The binder, a nanobody, covers a mostly helical surface of small ribosomal subunit protein bS20 from Bdellovibrionota, where basic side chains mix with hydrophobic ones.

Target: MANHKSSVKRAKQEKKRRMTNKTKTAASRTAVKALRAAVSKGDVAEARTLLVKAQSLLAKLAKSPAMKKQTASRKTSRLTKLVASINK

Starting nanobody: QVQLQESGGGLVQPGGSLRLSCAASGSIFPIESMGWYRQVPGKERELVATITSGGSTYFADSARGRFTISRGNAKNTVYLQMNNLKPEDTAVYYCWSLGSDENYPVTWGQGTQVTVSS

Here is the predicted structure of the unmutated complex.
Amino acid sequence: MANHKSSVKRAKQEKKRRMTNKTKTAASRTAVKALRAAVSKGDVAEARTLLVKAQSLLAKLAKSPAMKKQTASRKTSRLTKLVASINK
Amino acid sequence: QVQLQESGGGLVQPGGSLRLSCAASGSIFPIESMGWYRQVPGKERELVATITSGGSTYFADSARGRFTISRGNAKNTVYLQMNNLKPEDTAVYYCWSLGSDENYPVTWGQGTQVTVSS
Repeated sequence: MANHKSSVKRAKQEKKRRMTNKTKTAASRTAVKALRAAVSKGDVAEARTLLVKAQSLLAKLAKSPAMKKQTASRKTSRLTKLVASINK
Repeated sequence: QVQLQESGGGLVQPGGSLRLSCAASGSIFPIESMGWYRQVPGKERELVATITSGGSTYFADSARGRFTISRGNAKNTVYLQMNNLKPEDTAVYYCWSLGSDENYPVTWGQGTQVTVSS
């Protein structure tokens, strides 16, 4: 039989990791939503600031199992193009 | 794959009015925002107005008070009513859409020329 104490410790760590990843995912979605709102207004300065925040949050999320590095790179590229669309 | 088709551009005298229309076709996903940007050759494309699926509107300062924006019943058509047009409003006007899906697709129309001259 597996060590019961080891199994409980592992369950606690998995729950803590899930909560942290959920928080990081929510933060990135909020930042992307704010960025899209700034683009809809045509506010180039705010959009550039929010792009930096969104890129940082996506990069942090890609260091975890919550998001693959390729997915984060693709999202970052698309957001960069979005901001560029209002500053062309 | 979304396609945007503009209409309503043309030549108008200062003080006149034009109504631009843009219809989206081929959209499998809901369109979150639609709107209009404009571009004078050699300058950056700039916002004129946008409207969300919920009906919230946003205007550039140069357009506020003179232009209105609305969406059609199916929310895949956007209209820009331009009143009291001035020579500085002369530009190519591009329809713009922002999709609601995770990939954040932006689609641009081909543009319609608006010319305001005495």

All structures and outcomes here are computed rather than measured, so real binding may differ. Numbering runs sequentially along each chain, without an antibody scheme. Each mutant is built on and compared with the template, the best design so far. Edited positions belong to the binder, and the residues they contact belong to the target.

## Mutant 1

Problem: In CDR3, N103 hydrogen-bonds to target R78, and Y104 rests against V32 and R36. What follows from N to Y at position 103 and Y to L at position 104?

Solution: Predicted affinity rises, and this becomes the template. Y103 lies against K75, R78 and L79, while L104 grazes L82. Binder W96 gains contact with S40, and the backbones of binder D101 and E102 bond to R36. The new ring probably suits the hydrocarbon portions of its neighbours.

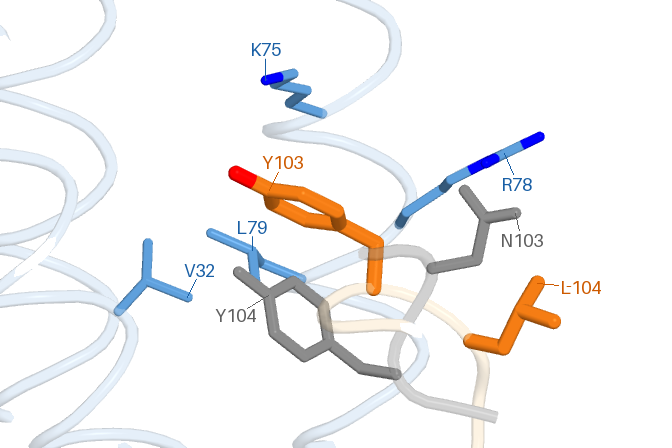
Edits at 103 and 104 near target V32, K75, R78 and L79, with old side chains gray, new ones orange and target residues blue. In every panel, a dashed line is a polar contact in that particular model; the text goes by what most predictions agree on, which may be fewer bonds.

## Mutant 2

Problem: Binder E102 contacts R36, and Y103 touches K75, R78 and L79. How do E to D at position 102 and Y to L at position 103 fare?

Solution: The mutant ranks lower and has no reliable pose. Shorter side chains may cover this surface less well.

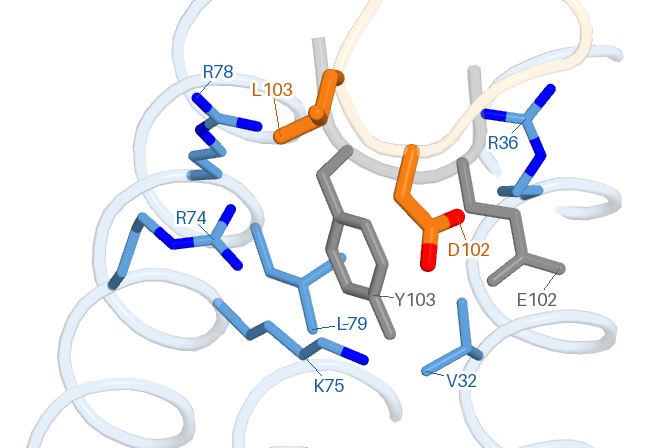
Edits at 102 and 103 near target R36, K75, R78 and L79.

## Mutant 3

Problem: In CDR1, S33 hydrogen-bonds to S40. In CDR3, L98 meets R36, S100 grazes it, and P105 skims K81, L82 and S85. What about S to H at position 33, L to F at 98, S to A at 100 and P to K at 105?

Solution: Predicted affinity falls sharply, and placement is uncertain. Crowding near target R36 and S40 is one possibility.

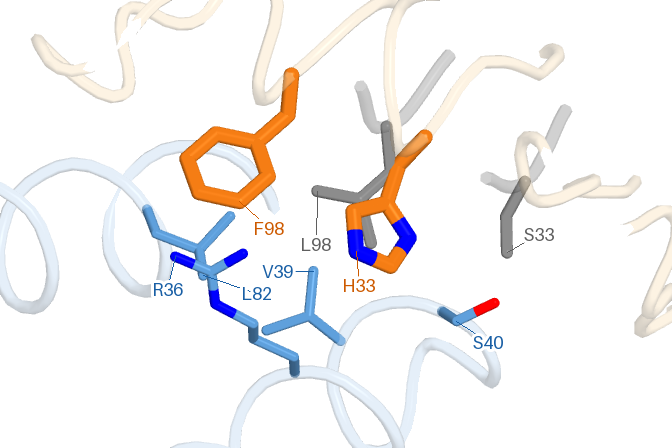
Edits at 33 and 98 near target R36, V39, S40 and L82.

## Mutant 4

Problem: Y58 in CDR2 leans on K41, and L98 on R36. Do Y to D at position 58 and L to M at position 98 help or hurt?

Solution: They are expected to hurt. No dependable pose emerges, perhaps because aspartate cannot replace a ring against target K41.

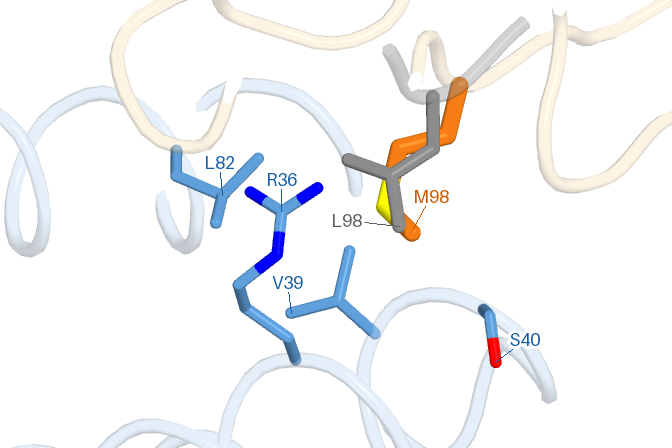
The edit at 98 near target R36, V39, S40 and L82.

## Mutant 5

Problem: Binder Y58 touches K41, while V106 touches I86 and bonds through its backbone to S85. What do Y to H at position 58 and V to P at position 106 do?

Solution: Binding is less likely, by the model, and the contacts are unresolved. Proline lacks an amide hydrogen, which could disrupt bonding to target S85.

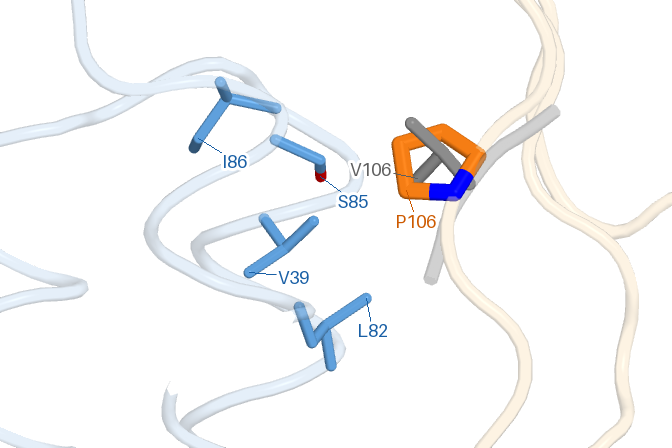
The edit at 106 near target S85 and I86.

## Mutant 6

Problem: Binder S33 bonds to S40 and E102 to R36, while S100 and P105 make glancing contacts. What follows from S to R at position 33, S to A at 100, E to D at 102 and P to I at 105?

Solution: The design ranks far lower, without a convincing pose. Arginine may be too bulky and positive for this basic surface.

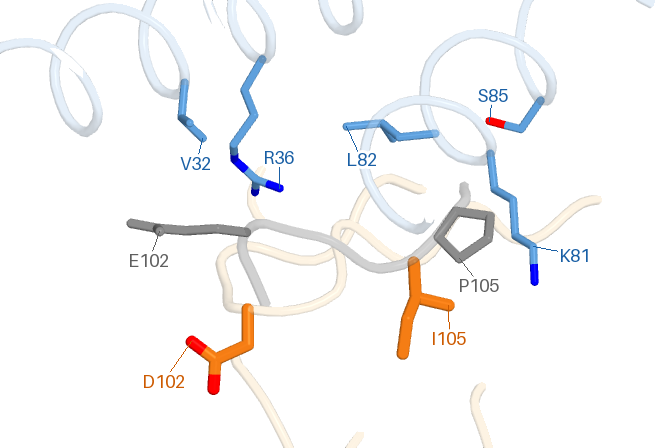
Edits at 102 and 105 near target V32, R36, L82 and S85.

## Mutant 7

Problem: Binder S33 bonds to S40, and Y58 meets K41. How do S to E at position 33 and Y to T at position 58 fare?

Solution: Predicted affinity drops steeply, leaving no trustworthy contacts. Added negative charge apparently cannot offset extra length at 33 or the missing ring.

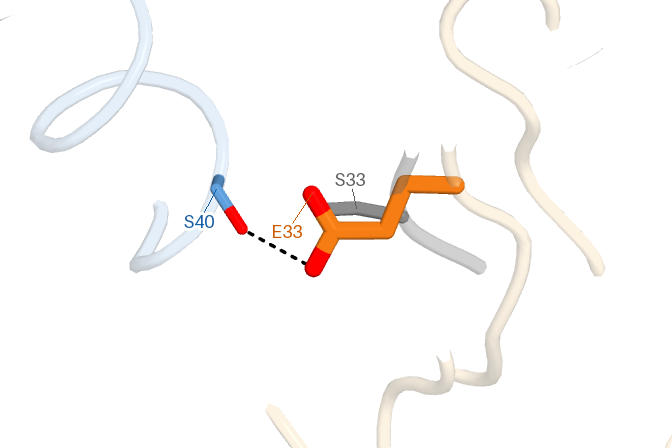
The edit at 33 near target S40.

## Mutant 8

Problem: Binder S33 bonds to S40, while E102 both rests on and bonds to R36. What about S to N at position 33 and E to S at position 102?

Solution: The pair is expected to hurt. Both hydrogen bonds survive, but position 102 stops packing against R36. Binder R45 loses its backbone bond to K88, and V106 its contact with I86, suggesting a looser interface.

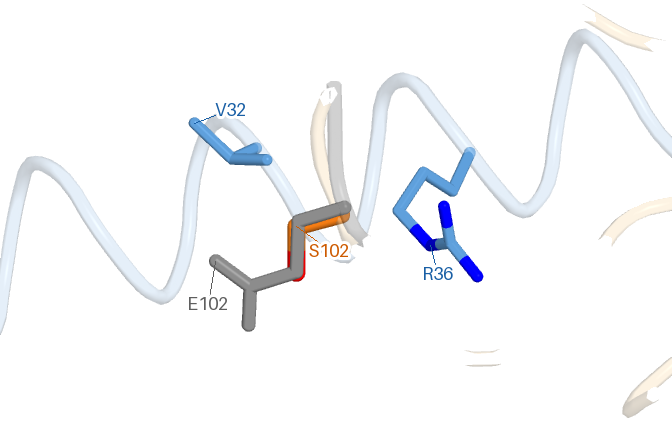
The edit at 102 near target V32 and R36.

## Mutant 9

Problem: Binder Y58 and L98 lie against K41 and R36, respectively. What do Y to N at position 58 and L to K at position 98 do?

Solution: The model makes binding far less likely and settles on no clear pose. Target R36 may repel the lysine.

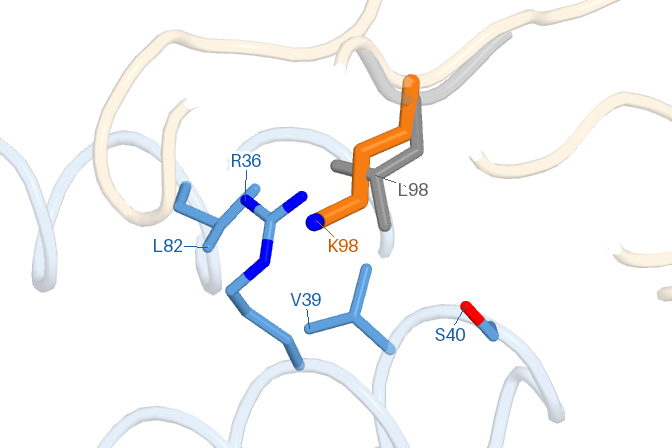
The edit at 98 near target R36, V39, S40 and L82.

## Mutant 10

Problem: Binder S33, D101 and V106 hydrogen-bond to S40, R36 and S85, respectively, and Y58 touches K41. What follows from S to A at position 33, Y to F at 58, D to E at 101 and V to S at 106?

Solution: The mutant ranks higher and becomes the template. A33 sits against S40 and F58 against K41, E101 keeps the backbone bond to R36, and S106 bonds to S85. Binder Y37, W96 and L98 gain contacts with I86, V39 and L82, respectively. This hydrophobic packing may outweigh the loss of binder E102's packing against R36 and W108's bond to S85.

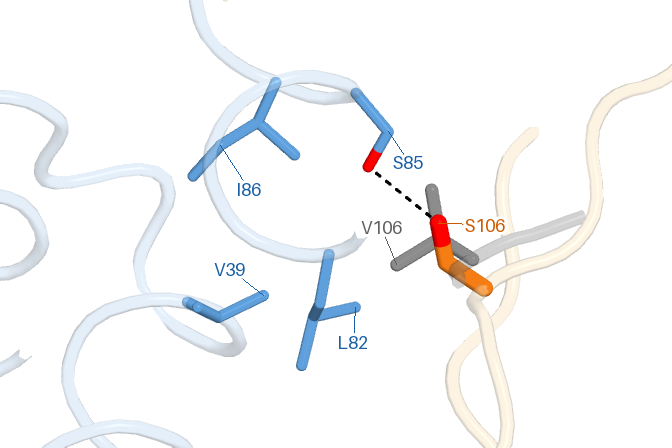
The edit at 106 near target V39, L82, S85 and I86.

## Mutant 11

Problem: Binder F58 touches K41, and Y103 spans V32, K75, R78 and L79. Do F to Y at position 58 and Y to S at position 103 help or hurt?

Solution: Predicted affinity falls. Y58 still meets K41, but S103 only brushes R78, and binder E101 loses its bond to R36. Removing the ring at 103 is the likelier cause.

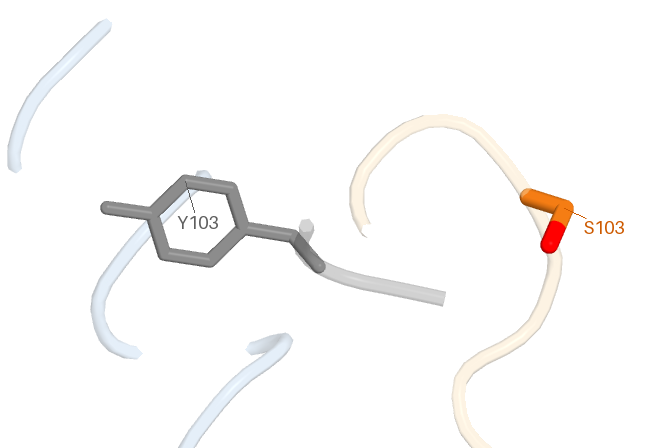
The edit from Y to S at position 103.

## Mutant 12

Problem: Binder Y103 covers the patch around L79, and P105 grazes L82. How do Y to I at position 103 and P to T at position 105 fare?

Solution: They are expected to hurt badly, and the pose is uncertain. Branched isoleucine may fit poorly, or the loop may need proline's rigidity.

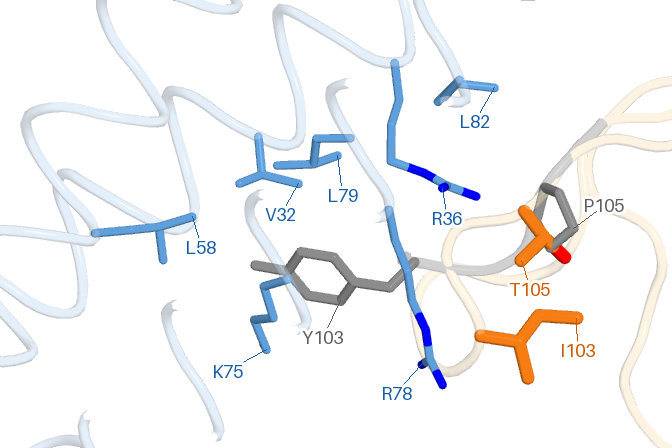
Edits at 103 and 105 near target V32, K75, L79 and L82.

## Mutant 13

Problem: Binder L104 lightly touches R36 and L82, and P105 skims L82. What about L to P at position 104 and P to L at position 105?

Solution: The swap ranks lower. P104 meets R78, but L105 finds no lasting partner. Binder E101 trades its R36 bond for packing, A33 loses S40, and E102 loses V32. Moving the proline probably reshapes the loop.

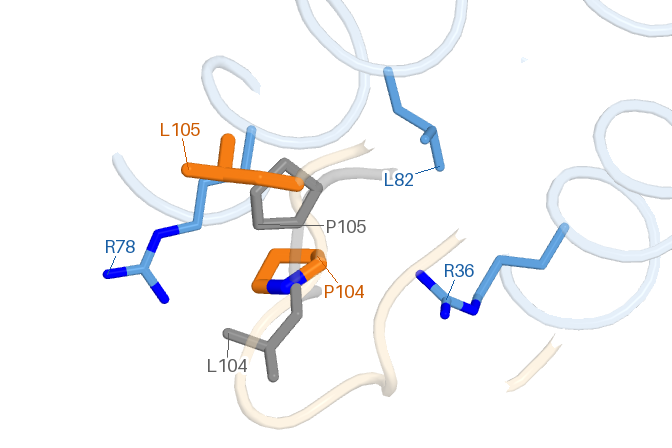
Edits at 104 and 105 near target R36, R78 and L82.

## Mutant 14

Problem: Binder E32 forms a salt bridge with R36, F58 meets K41, E102 contacts V32 and R36, and Y103 covers the L79 patch. What follows from E to W at position 32, F to W at 58, E to M at 102 and Y to E at 103?

Solution: Predicted affinity plunges, with no reliable placement. Bulky tryptophans, the removed salt bridge or a charge against hydrophobic residues could each contribute.

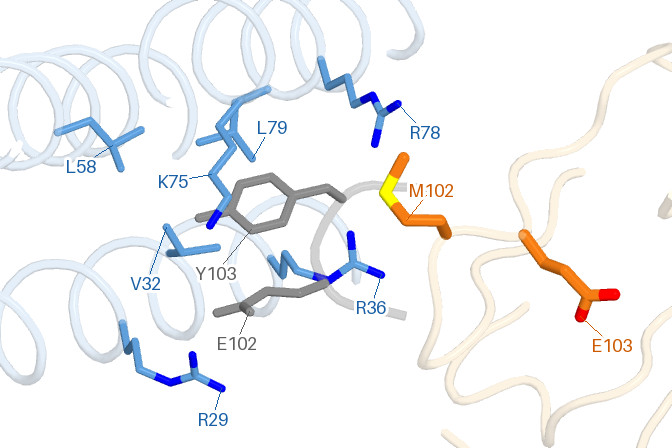
Edits at 102 and 103 near target V32, R36, K75 and L79.

## Mutant 15

Problem: Binder F58 meets K41, S100 grazes R36, Y103 covers the L79 patch, and S106 bonds to S85. What about F to H at position 58, S to G at 100, Y to D at 103 and S to P at 106?

Solution: Binding is much less likely, by the model, and no firm pose appears. Aspartate probably cannot replace tyrosine's broad packing, despite the basic neighbours.

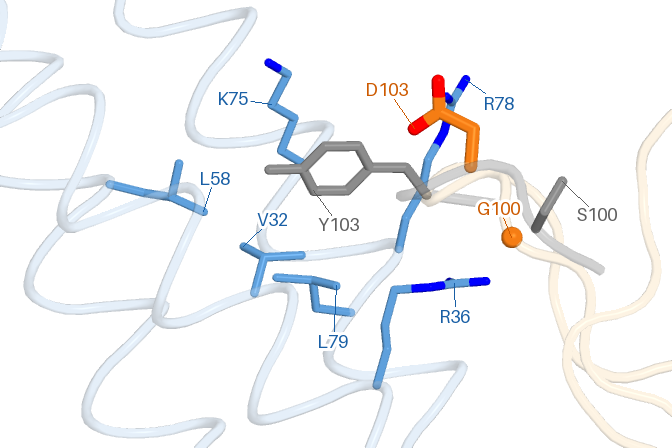
Edits at 100 and 103 near target V32, R36, K75 and L79.

## Mutant 16

Problem: Binder L98 touches R36 and L82, and S106 bonds to S85. What do L to F at position 98 and S to G at position 106 do?

Solution: The mutant ranks far lower. F98 adds contacts with V39 and S40, and binder T50 engages K41, but G106 hardly reaches S85 and binder W108 loses I86. Those losses, or strain from the ring, may dominate.

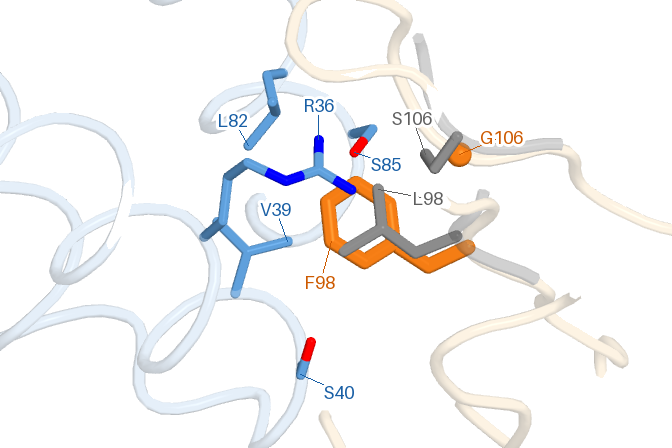
F98 and G106 edits near target R36, V39, S40, L82 and S85.

## Mutant 17

Problem: From those same template contacts, how do L to I at position 98 and S to G at position 106 fare?

Solution: Predicted affinity falls steeply. I98 keeps L82 but loses R36, G106 bonds to S85 through its backbone, and binder E102 gains packing against R36. These contacts hardly explain the drop. The glycine shared with the previous mutant is a suspect, though never tested alone.

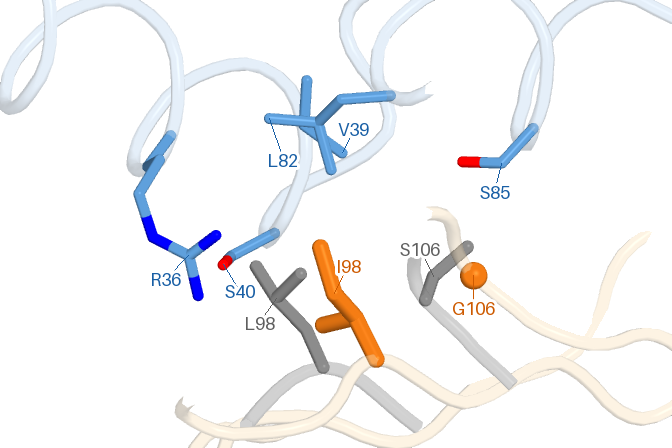
I98 and G106 edits near target R36, L82 and S85.

## Mutant 18

Problem: Binder E32 forms a salt bridge with R36, which also bonds to the backbone of binder G99. Do E to Q at position 32 and G to P at position 99 help or hurt?

Solution: They are expected to help, and both are kept. Q32 hydrogen-bonds to R36 and S40, while P99 retains the backbone bond. Glutamine's second partner, a stiffer loop, or both may be responsible.

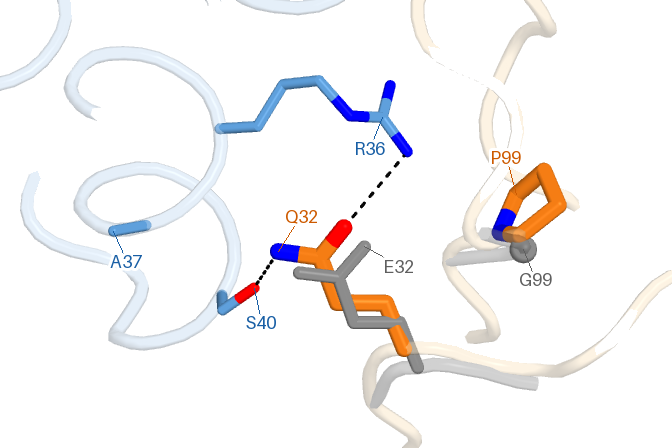
Edits at 32 and 99 near target R36, A37 and S40.

## What the target wants

Mutant 18 is the best design overall, ranking far above the start with a confidently predicted interface.

Final nanobody: QVQLQESGGGLVQPGGSLRLSCAASGSIFPIQAMGWYRQVPGKERELVATITSGGSTFFADSARGRFTISRGNAKNTVYLQMNNLKPEDTAVYYCWSLPSEEYLPSTWGQGTQVTVSS

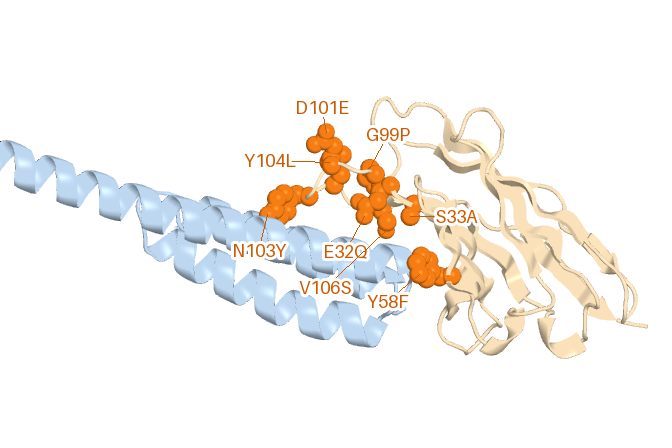
The final complex, with the target pale blue, the binder pale orange and side chains that differ from the start as orange spheres.

Because edits come in groups, preferences at single positions are inferences. The predictions favor tyrosine at binder position 103 against target V32, K75 and L79, leucine at 98 against R36, V39 and L82, and phenylalanine or tyrosine at 58 against K41. They also favor a small residue at 33 beside S40 and serine at 106 bonding to S85. Target R36 is the polar hub, held by binder Q32 and the backbones of P99, E101 and E102, while binder Y37, W96 and W108 gather around target I86.

The predictions disfavor combinations that enlarge position 33, remove the ring at 103, replace L98 or P105, or put glycine or proline at 106. Although this surface is basic, they favor close packing and hydrogen bonds over simply adding negative charge.